Notebook on a minibinder against a CBS domain containing protein from Eubacteriales

The target was a CBS domain containing protein from Eubacteriales, possibly one domain of a longer chain: MKAKDIMTPNVITVSKSDSVEKAIKLLLEHNITGLPVVDEANHVIGIITEGDLMYRGGEIKPPRYLAIFDSYIFIDNPSKFEKQLKKMTGMFVEDVMTTPVIVIEAEQSVPDAANLMTKHKVNRLPVIEEGKLVGIISRRDIIKSYASMA
The starting design was a minibinder: SRKKRVLDEVIRLLKTSEKEFDKYIDKLIKEGFAKKYITKNGVTVTVIMMKDDETGEDFMITIVIDKDGKNFENEEDLNFYANLAAMKFLLENQ

Backbone model:
Amino acid sequence: MKAKDIMTPNVITVSKSDSVEKAIKLLLEHNITGLPVVDEANHVIGIITEGDLMYRGGEIKPPRYLAIFDSYIFIDNPSKFEKQLKKMTGMFVEDVMTTPVIVIEAEQSVPDAANLMTKHKVNRLPVIEEGKLVGIISRRDIIKSYASMA
Amino acid sequence: SRKKRVLDEVIRLLKTSEKEFDKYIDKLIKEGFAKKYITKNGVTVTVIMMKDDETGEDFMITIVIDKDGKNFENEEDLNFYANLAAMKFLLENQ
Repeated sequence: MKAKDIMTPNVITVSKSDSVEKAIKLLLEHNITGLPVVDEANHVIGIITEGDLMYRGGEIKPPRYLAIFDSYIFIDNPSKFEKQLKKMTGMFVEDVMTTPVIVIEAEQSVPDAANLMTKHKVNRLPVIEEGKLVGIISRRDIIKSYASMA
Repeated sequence: SRKKRVLDEVIRLLKTSEKEFDKYIDKLIKEGFAKKYITKNGVTVTVIMMKDDETGEDFMITIVIDKDGKNFENEEDLNFYANLAAMKFLLENQ
């Protein structure tokens, strides 16, 4: 089983010149934790993640929550976010993105994907073919692939 | 305090009636105190922001509803998503 067999092929991306605000909106809208950054030729030049937005030079900490059935309640003071937002206002994706980006070739194995995620401590891998982005693999995609093999 | 009253009402409605919870949130949205975000995979996030009447300070309540129970791999992803929604709310209100 290969990376191309388990990847999500319709990848949500941003360009390096997009605003951080746009990246935040896309991450929320699609319930995802990482966006590949691509150039005009669809080459992967970086990735923007939760760590880049919340934790790079910032003081935002995970809140405690109350769980009620399928619901989670978080209580915050807006000032928790204002410092990070002021810091990021007017920034572009290229200012905060992670480089170099760890990628996997479409023809590489699923175990190779798992090893790369563990070795580099990343939760998502852009999948490339002939230098261009063709998909993305999450940790969940790998777990599901193992369940289907059982 | 307003913070406590709003929190208590949210908790009560989440425990008793989805329909009445939705009506309460719709009221807060109409009054300009809340926004709701629904992802393509059906996670619902509501952000409430109001000024507390006792302290004069703003408070924010974020409510994430994952009915399928499988949209978050771990607590870190859930916490990030809640923080992201709070940040998006603040960006939209600048």
Every structure and every binding outcome in these notes was computed by a structure prediction model; none was measured.

The first mutant was V64F. Val64 of the binder sat in its third strand, where its backbone was hydrogen-bonded to the backbone of target Tyr72 and its side chain lay against target Phe74. Log, as predicted: mut=V64F vs ref=the best design so far -> equivalent. The starting design stayed in place. Phe64 kept the backbone pairing and touched both Tyr72 and Phe74. Elsewhere, binder Glu73 lost its hydrogen bond to the backbone of target Arg140, and binder Thr39 lost its contact with target Asn31. The extra aromatic contact was probably offset by these small losses.

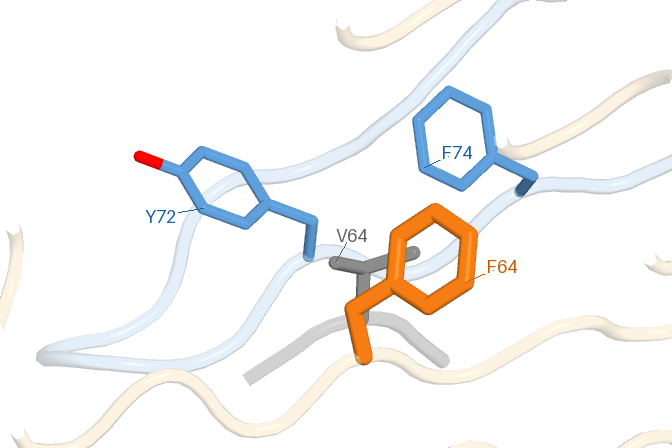
Close-up of V64F, with the old side chain in gray, the new one in orange and target residues Tyr72 and Phe74 in blue. Dashes in these pictures mark polar contacts in a single prediction; the description keeps to bonds found in a majority of the models.

The next mutant was M60S + K88R. Binder Met60, also in the third strand, paired through its backbone with target Asp76 and rested its side chain on target Asp76, Pro78 and Phe81. Binder Lys88, in the third helix, lay along target Lys25 and Leu28. From what the model says, the pair likely had no effect on binding, and neither change was kept. Ser60 held the backbone pairing and added a side-chain hydrogen bond to the backbone of Asp76, but it no longer reached Phe81. Arg88 touched the same two residues as the lysine had. The new polar contact may have made up for the lost greasy one, though the two changes were not separated.

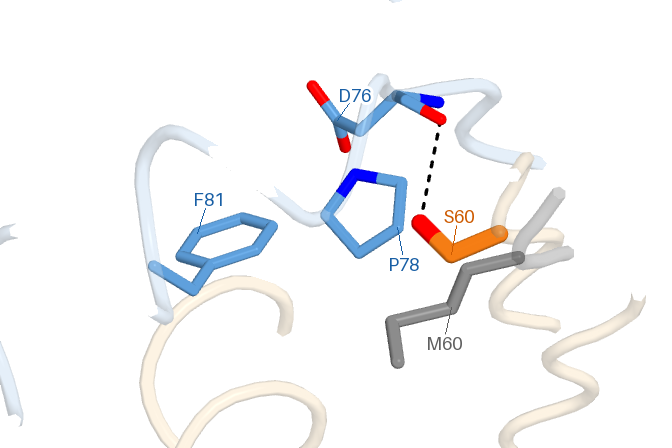
Close-up of M60S beside target residues Asp76, Pro78 and Phe81.

A82G came next. Ala82, in the binder's third helix, touched target Phe74. The A82G variant's predicted binding to the target paralleled that of the best design so far, which was left unchanged. Gly82 kept only a faint contact with Phe74. An alanine side chain is a single methyl group, so there was probably little to lose here.

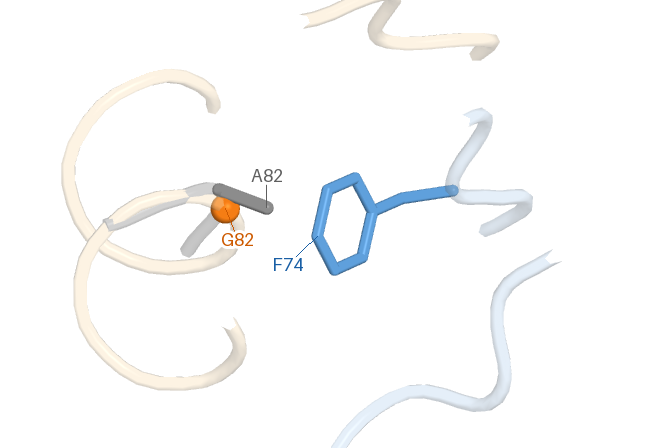
Close-up of A82G beside target residue Phe74.

E57L changed a residue in the binder's third strand. Glu57 had no more than a marginal contact with target Asn77. By the model's estimate, E57L may have rendered the binder about equally potent at binding the target, relative to the best design so far, and it was not carried forward. Leu57 made no lasting contact with the target at all. The position probably lies too far out for its side chain to matter much.

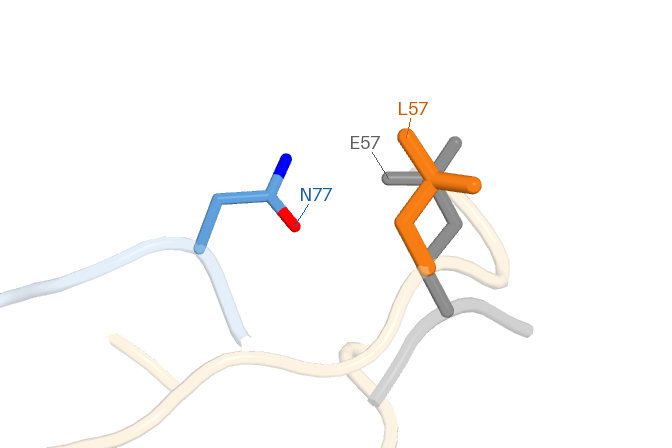
Close-up of E57L beside target residue Asn77.

The following mutant was L14F + M60V. Binder Leu14, in the first helix, rested on target Ser71 and Ile73; Met60 had the contacts already described, with Asp76, Pro78 and Phe81. After the two changes, the binder was predicted to hold on to the target more loosely than the best design so far did, and both were dropped. Phe14 moved onto target Ile68, Phe69 and Ser71 and lost Ile73. Val60 kept its backbone pairing and Pro78 but not Phe81. Binder Lys40 also lost its backbone hydrogen bond with target Glu29. A bulkier ring at 14 and a shorter side chain at 60 may both have fitted less well, but the pair does not show which one did the harm.

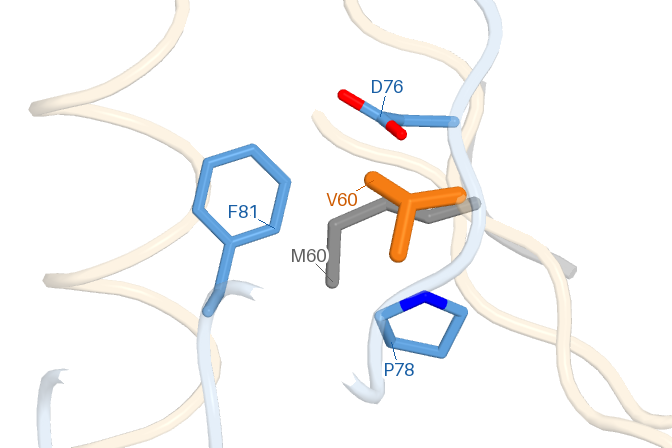
Close-up of M60V beside target residues Asp76, Pro78 and Phe81.

K3T was made near the start of the binder's first helix, where Lys3 only grazed target Ile75. Change: K3T. Predicted effect on the binder's hold on the target: neither tighter nor looser. The lysine stayed in the best design so far. Thr3 had no steady contact with the target, and so little had been there before that the result is unsurprising.

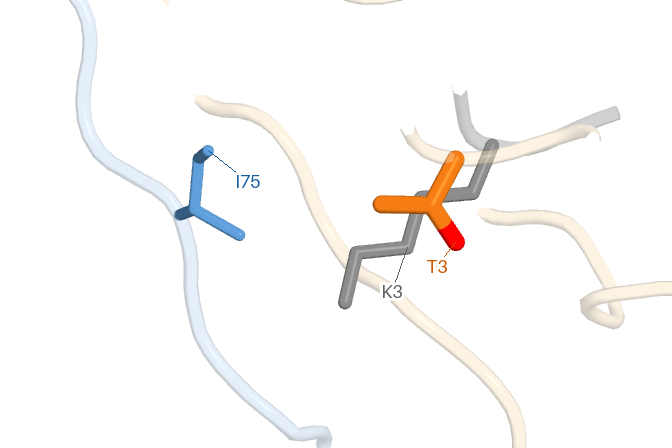
Close-up of K3T beside target residue Ile75.

E73D + Y81L altered two places at once. Binder Glu73, in the loop before the third helix, lay against target Arg140 and had a side-chain hydrogen bond to that residue's backbone. Binder Tyr81, in the third helix, touched target Leu28 and Asn31 and had a side-chain hydrogen bond to the backbone of Leu28. Log, as predicted: mut=E73D + Y81L vs ref=the best design so far -> better. Both changes were carried forward. Asp73 formed a salt bridge with Arg140. Leu81 gave up the hydrogen bond but stayed against Leu28 and Asn31. Nearby, binder Asn41 gained a hydrogen bond with Asn31, and binder Asp77 touched target Thr33 and was no longer crowded by the like charge of target Glu50. The salt bridge is a plausible source of the gain, but the two changes came together and share the credit.

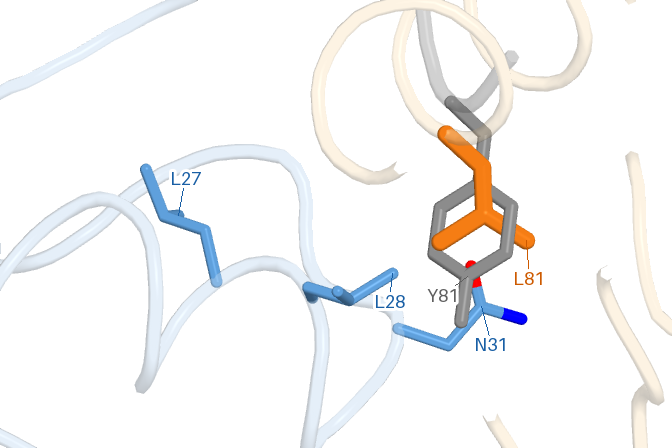
Close-up of Y81L beside target residues Leu27, Leu28 and Asn31.

N83T + A85K was built on that new best design, as were the mutants after it. Binder Asn83 lay against target Met54 and Phe81, and binder Ala85 against target Leu28, both from the third helix. From what the model says, the pair likely diminished binding, and by a large margin, so neither was kept. Thr83 held the same two contacts. Lys85 lost Leu28 and formed a hydrogen bond with target Asn31 instead. Binder Tyr37 came away from Leu28, and binder Lys40 lost both its backbone bond with target Glu29 and its contact with target His30. A long charged side chain in place of a small one beside a greasy leucine is the likelier culprit, although A85K was never tried alone.

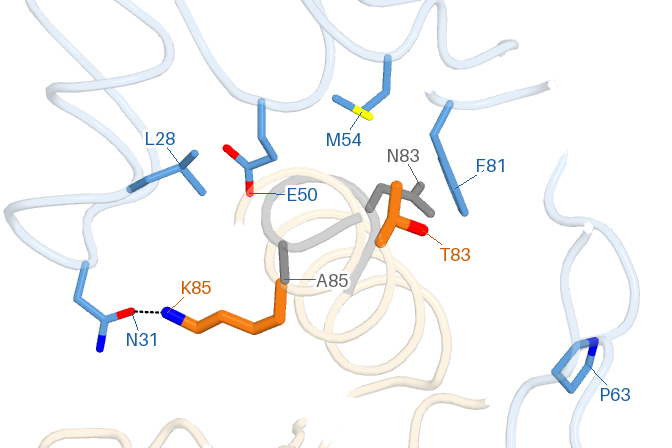
Close-up of N83T and A85K beside target residues Leu28, Asn31, Glu50, Met54, Pro63 and Phe81.

D66R changed a binder loop residue whose backbone was hydrogen-bonded to the backbone of target Asp70. The D66R variant's predicted binding to the target underperformed that of the best design so far, and the aspartate was retained. Arg66 kept the backbone bond, and binder Ile65 even gained a contact with target Ser71. The contacts do not explain the loss. The change reversed the side chain's charge, but nothing in the modelled interface shows why that should hurt.

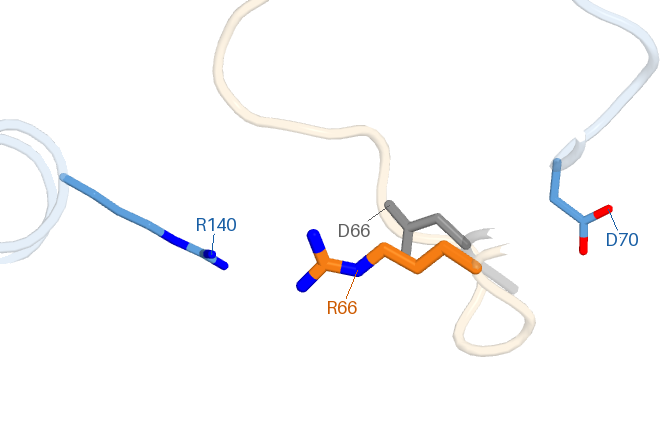
Close-up of D66R beside target residues Asp70 and Arg140.

N71W was made in the same stretch of loop. In the best design so far, Asn71 made only light contact with target Asn31 and Arg140. By the model's estimate, N71W may have rendered the binder about equally potent at binding the target, and it was not adopted. Trp71 touched the same two residues just as lightly. The much larger aromatic ring found no new surface to cover, which probably explains why its size bought nothing.

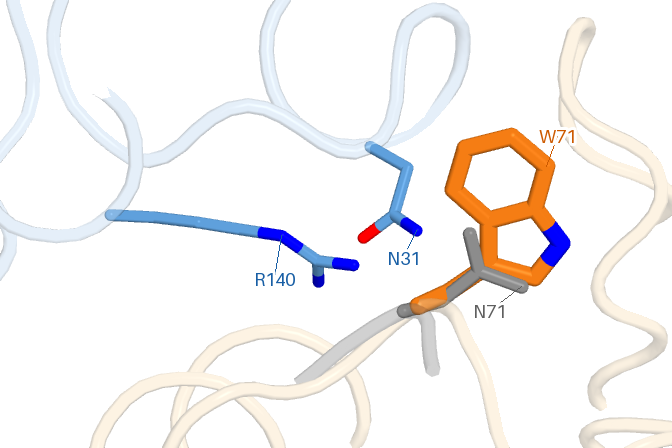
Close-up of N71W beside target residues Asn31 and Arg140.

L78F + L91M exchanged two greasy residues in the binder's third helix. Leu78 lay among target Tyr65, Tyr72 and Phe74, and Leu91 against target Glu21 and Leu85. After the changes, the binder was predicted to hold on to the target about as tightly as the best design so far did, so the leucines stayed. Phe78 kept all three of its neighbors, and Met91 kept both of its own and added target Ile24. Each swap put one greasy side chain in place of another, which probably left the surface much as it was.

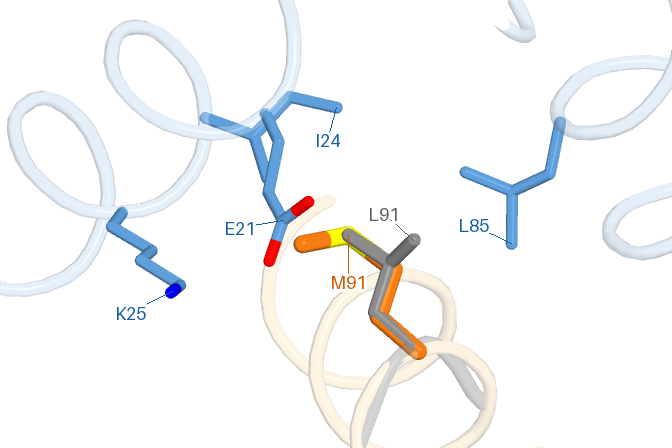
Close-up of L91M beside target residues Glu21, Ile24, Lys25 and Leu85.

M87A + K88R came next, again in the third helix. Binder Met87 covered target Met54, Phe81 and Leu85, while binder Lys88 lay along target Lys25 and Leu28. Change: M87A + K88R. Predicted effect on the binder's hold on the target: neither tighter nor looser. Neither was carried forward. Ala87 lost Phe81 but still touched Met54 and Leu85. Arg88 kept its contacts, with its positive charge close to that of Lys25. Binder Phe80 and Asn83 both lost Met54, and the hydrogen bond between binder Asn41 and target Asn31 disappeared. The contacts alone do not explain why so many small losses cost nothing overall.

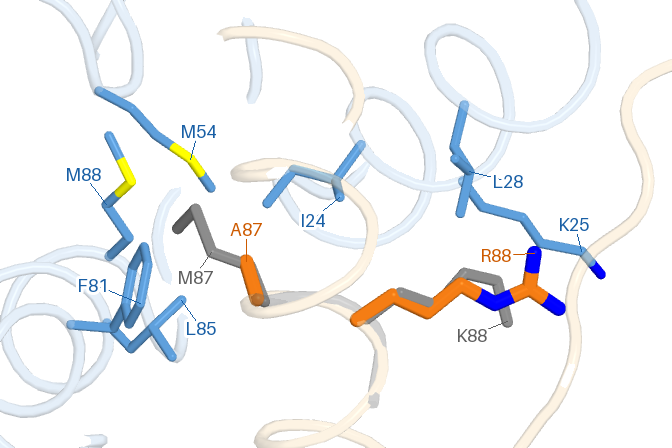
Close-up of M87A and K88R beside target residues Ile24, Lys25, Leu28, Met54, Phe81, Leu85 and Met88.

L84R replaced a leucine in the binder's third helix that was surrounded by target Ile24, Leu27, Leu28 and Met54. Log, as predicted: mut=L84R vs ref=the best design so far -> worse, by a large margin. The leucine was kept. Arg84 formed a salt bridge with target Glu50 but lost all four greasy neighbors. Binder Tyr37 came away from Leu28, Thr39 from target Asn31, and the backbone bond between binder Lys40 and target Glu29 was lost. One new salt bridge probably could not pay for taking a greasy side chain out of a greasy pocket and putting a charge in its place.

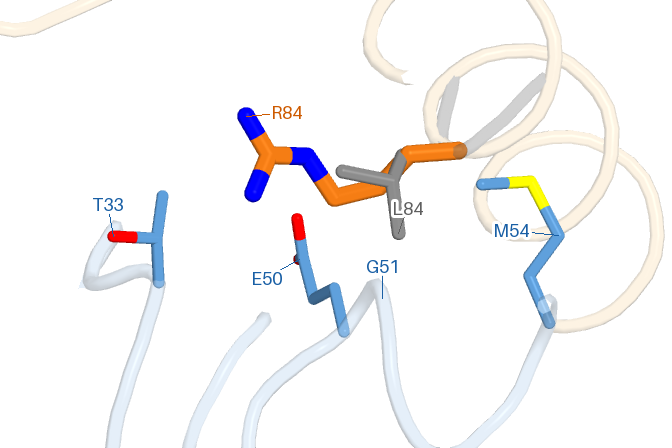
Close-up of L84R, the old binder laid onto the new pose, beside target residues Thr33, Glu50, Gly51 and Met54.

D58Y + D77E paired a strand change with a helix change. Binder Asp58 touched target Pro78, and binder Asp77 touched target Thr33. From what the model says, the two together likely had no effect on binding, and the best design so far stood. Tyr58 still touched Pro78, and Glu77 still touched Thr33. Binder Leu90 lost a contact with target Glu82. With both main contacts preserved, a level result is reasonable, though opposite effects could be hidden in the pair.

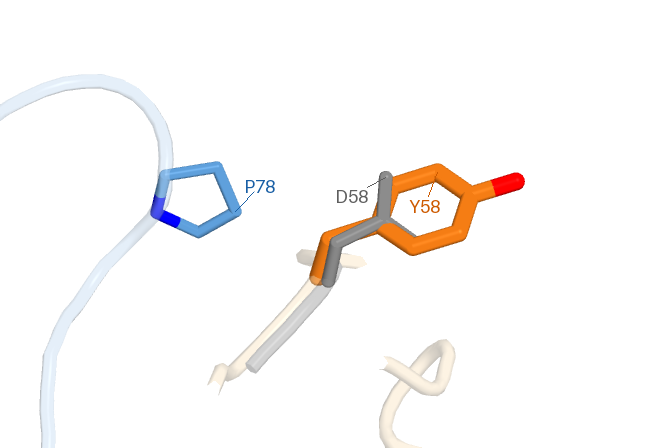
Close-up of D58Y beside target residue Pro78.

L81Y + L84I returned position 81 to its original tyrosine and reshaped position 84. Binder Leu81 touched target Leu28 and Asn31; binder Leu84 filled the pocket of Ile24, Leu27, Leu28 and Met54. The variant's predicted binding to the target underperformed that of the best design so far, and both leucines remained. Tyr81 regained its side-chain hydrogen bond to the backbone of Leu28. Ile84 kept Leu27 and Leu28 but lost Ile24 and Met54, and binder Asn41 lost its contacts with Asn31. Isoleucine is as greasy as leucine but differently branched, so a poorer fit is possible; the tyrosine may equally have contributed.

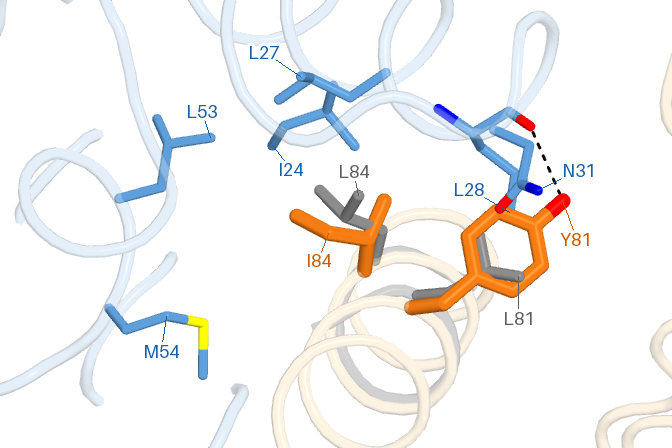
Close-up of L84I and L81Y beside target residues Ile24, Leu27, Leu28, Asn31, Leu53 and Met54.

L84A tested the same pocket with a single change. Leu84 again started out against target Ile24, Leu27, Leu28 and Met54. By the model's estimate, L84A may have rendered the binder less potent at binding the target than the best design so far, and it was rejected. Ala84 only brushed Ile24 and Leu28. Elsewhere, binder Asp77 gained a salt bridge with target Arg124 and binder Glu76 a hydrogen bond with target Asn123, yet these did not rescue the design. The smaller side chain probably left the pocket underfilled.

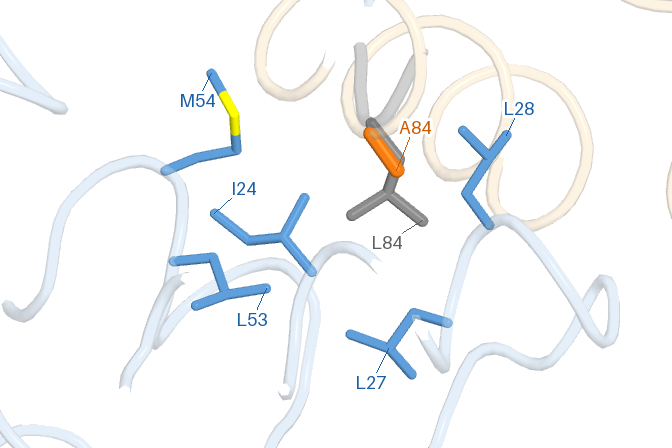
Close-up of L84A beside target residues Ile24, Leu27, Leu28, Leu53 and Met54.

N83E changed the helix residue that lay against target Met54 and Phe81. After N83E, the binder was predicted to hold on to the target more tightly than the best design so far did, and the change was carried forward. Glu83 kept both contacts and added a salt bridge with target Lys80. Binder Val10 lost its contact with target Ile73, apparently at little cost. As a single change, N83E takes the credit itself, and the pairing of opposite charges is the likely reason.

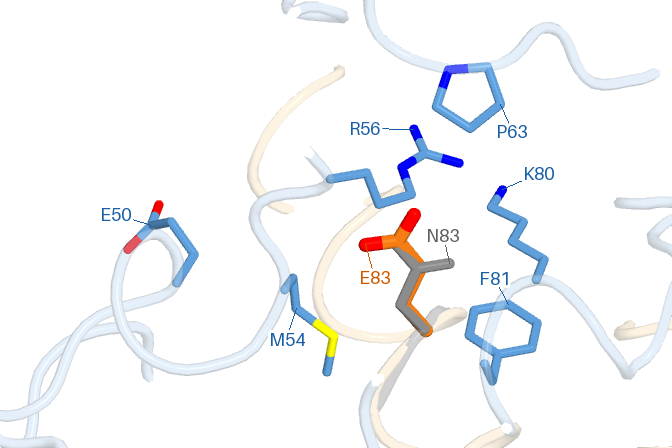
Close-up of N83E beside target residues Glu50, Met54, Arg56, Pro63, Lys80 and Phe81.

That mutant was the overall best. It carried E73D, Y81L and N83E, and was predicted to bind far better than the starting design, with a confidently modelled interface: SRKKRVLDEVIRLLKTSEKEFDKYIDKLIKEGFAKKYITKNGVTVTVIMMKDDETGEDFMITIVIDKDGKNFDNEEDLNFLAELAAMKFLLENQ

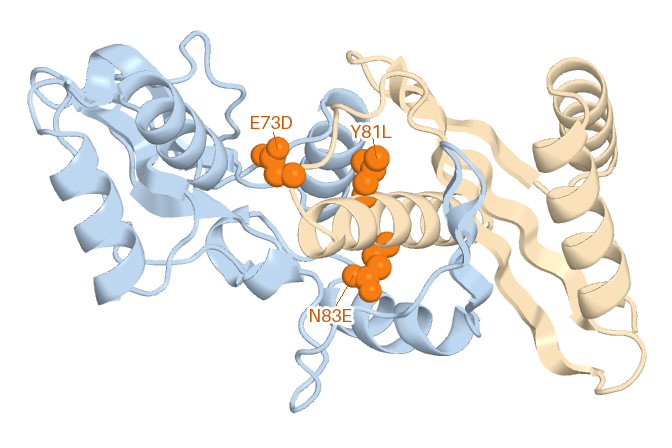
The whole final complex, target in pale blue and binder in pale orange, with the side chains that differ from the start as orange spheres.

What the predictions favor for this target is a greasy helix face with acids placed opposite its basic residues. Position 84 is the clearest case. It wants leucine, which fills the pocket of target Ile24, Leu27, Leu28 and Met54; alanine was predicted to be worse and arginine far worse, and isoleucine also lost ground, though alongside L81Y. Position 83 favors glutamate, which reaches target Lys80 while staying against Met54 and Phe81. Aspartate at 73, facing target Arg140, and leucine at 81, beside Leu28 and Asn31, are favored together, with their separate shares unknown.

Position 85 is best kept small, since lysine there was part of a large predicted loss. Aspartate at 66 is worth keeping, even though the contacts do not say why arginine was worse. Leucine at 14 and methionine at 60 are reasonable to retain: the pair L14F + M60V was worse, while serine at 60 held level alongside K88R. The backbone pairing of binder residues 60, 62 and 64 with target Asp76, Phe74 and Tyr72 ran through the final model and is worth preserving.

Positions 3, 57, 64, 71 and 82 tolerated the single changes tried, so they offer freedom but no demonstrated gain. The main things to avoid are charge in the greasy pocket, side chains too short to fill it, and the assumption that a new hydrogen bond or salt bridge will repay lost greasy contact.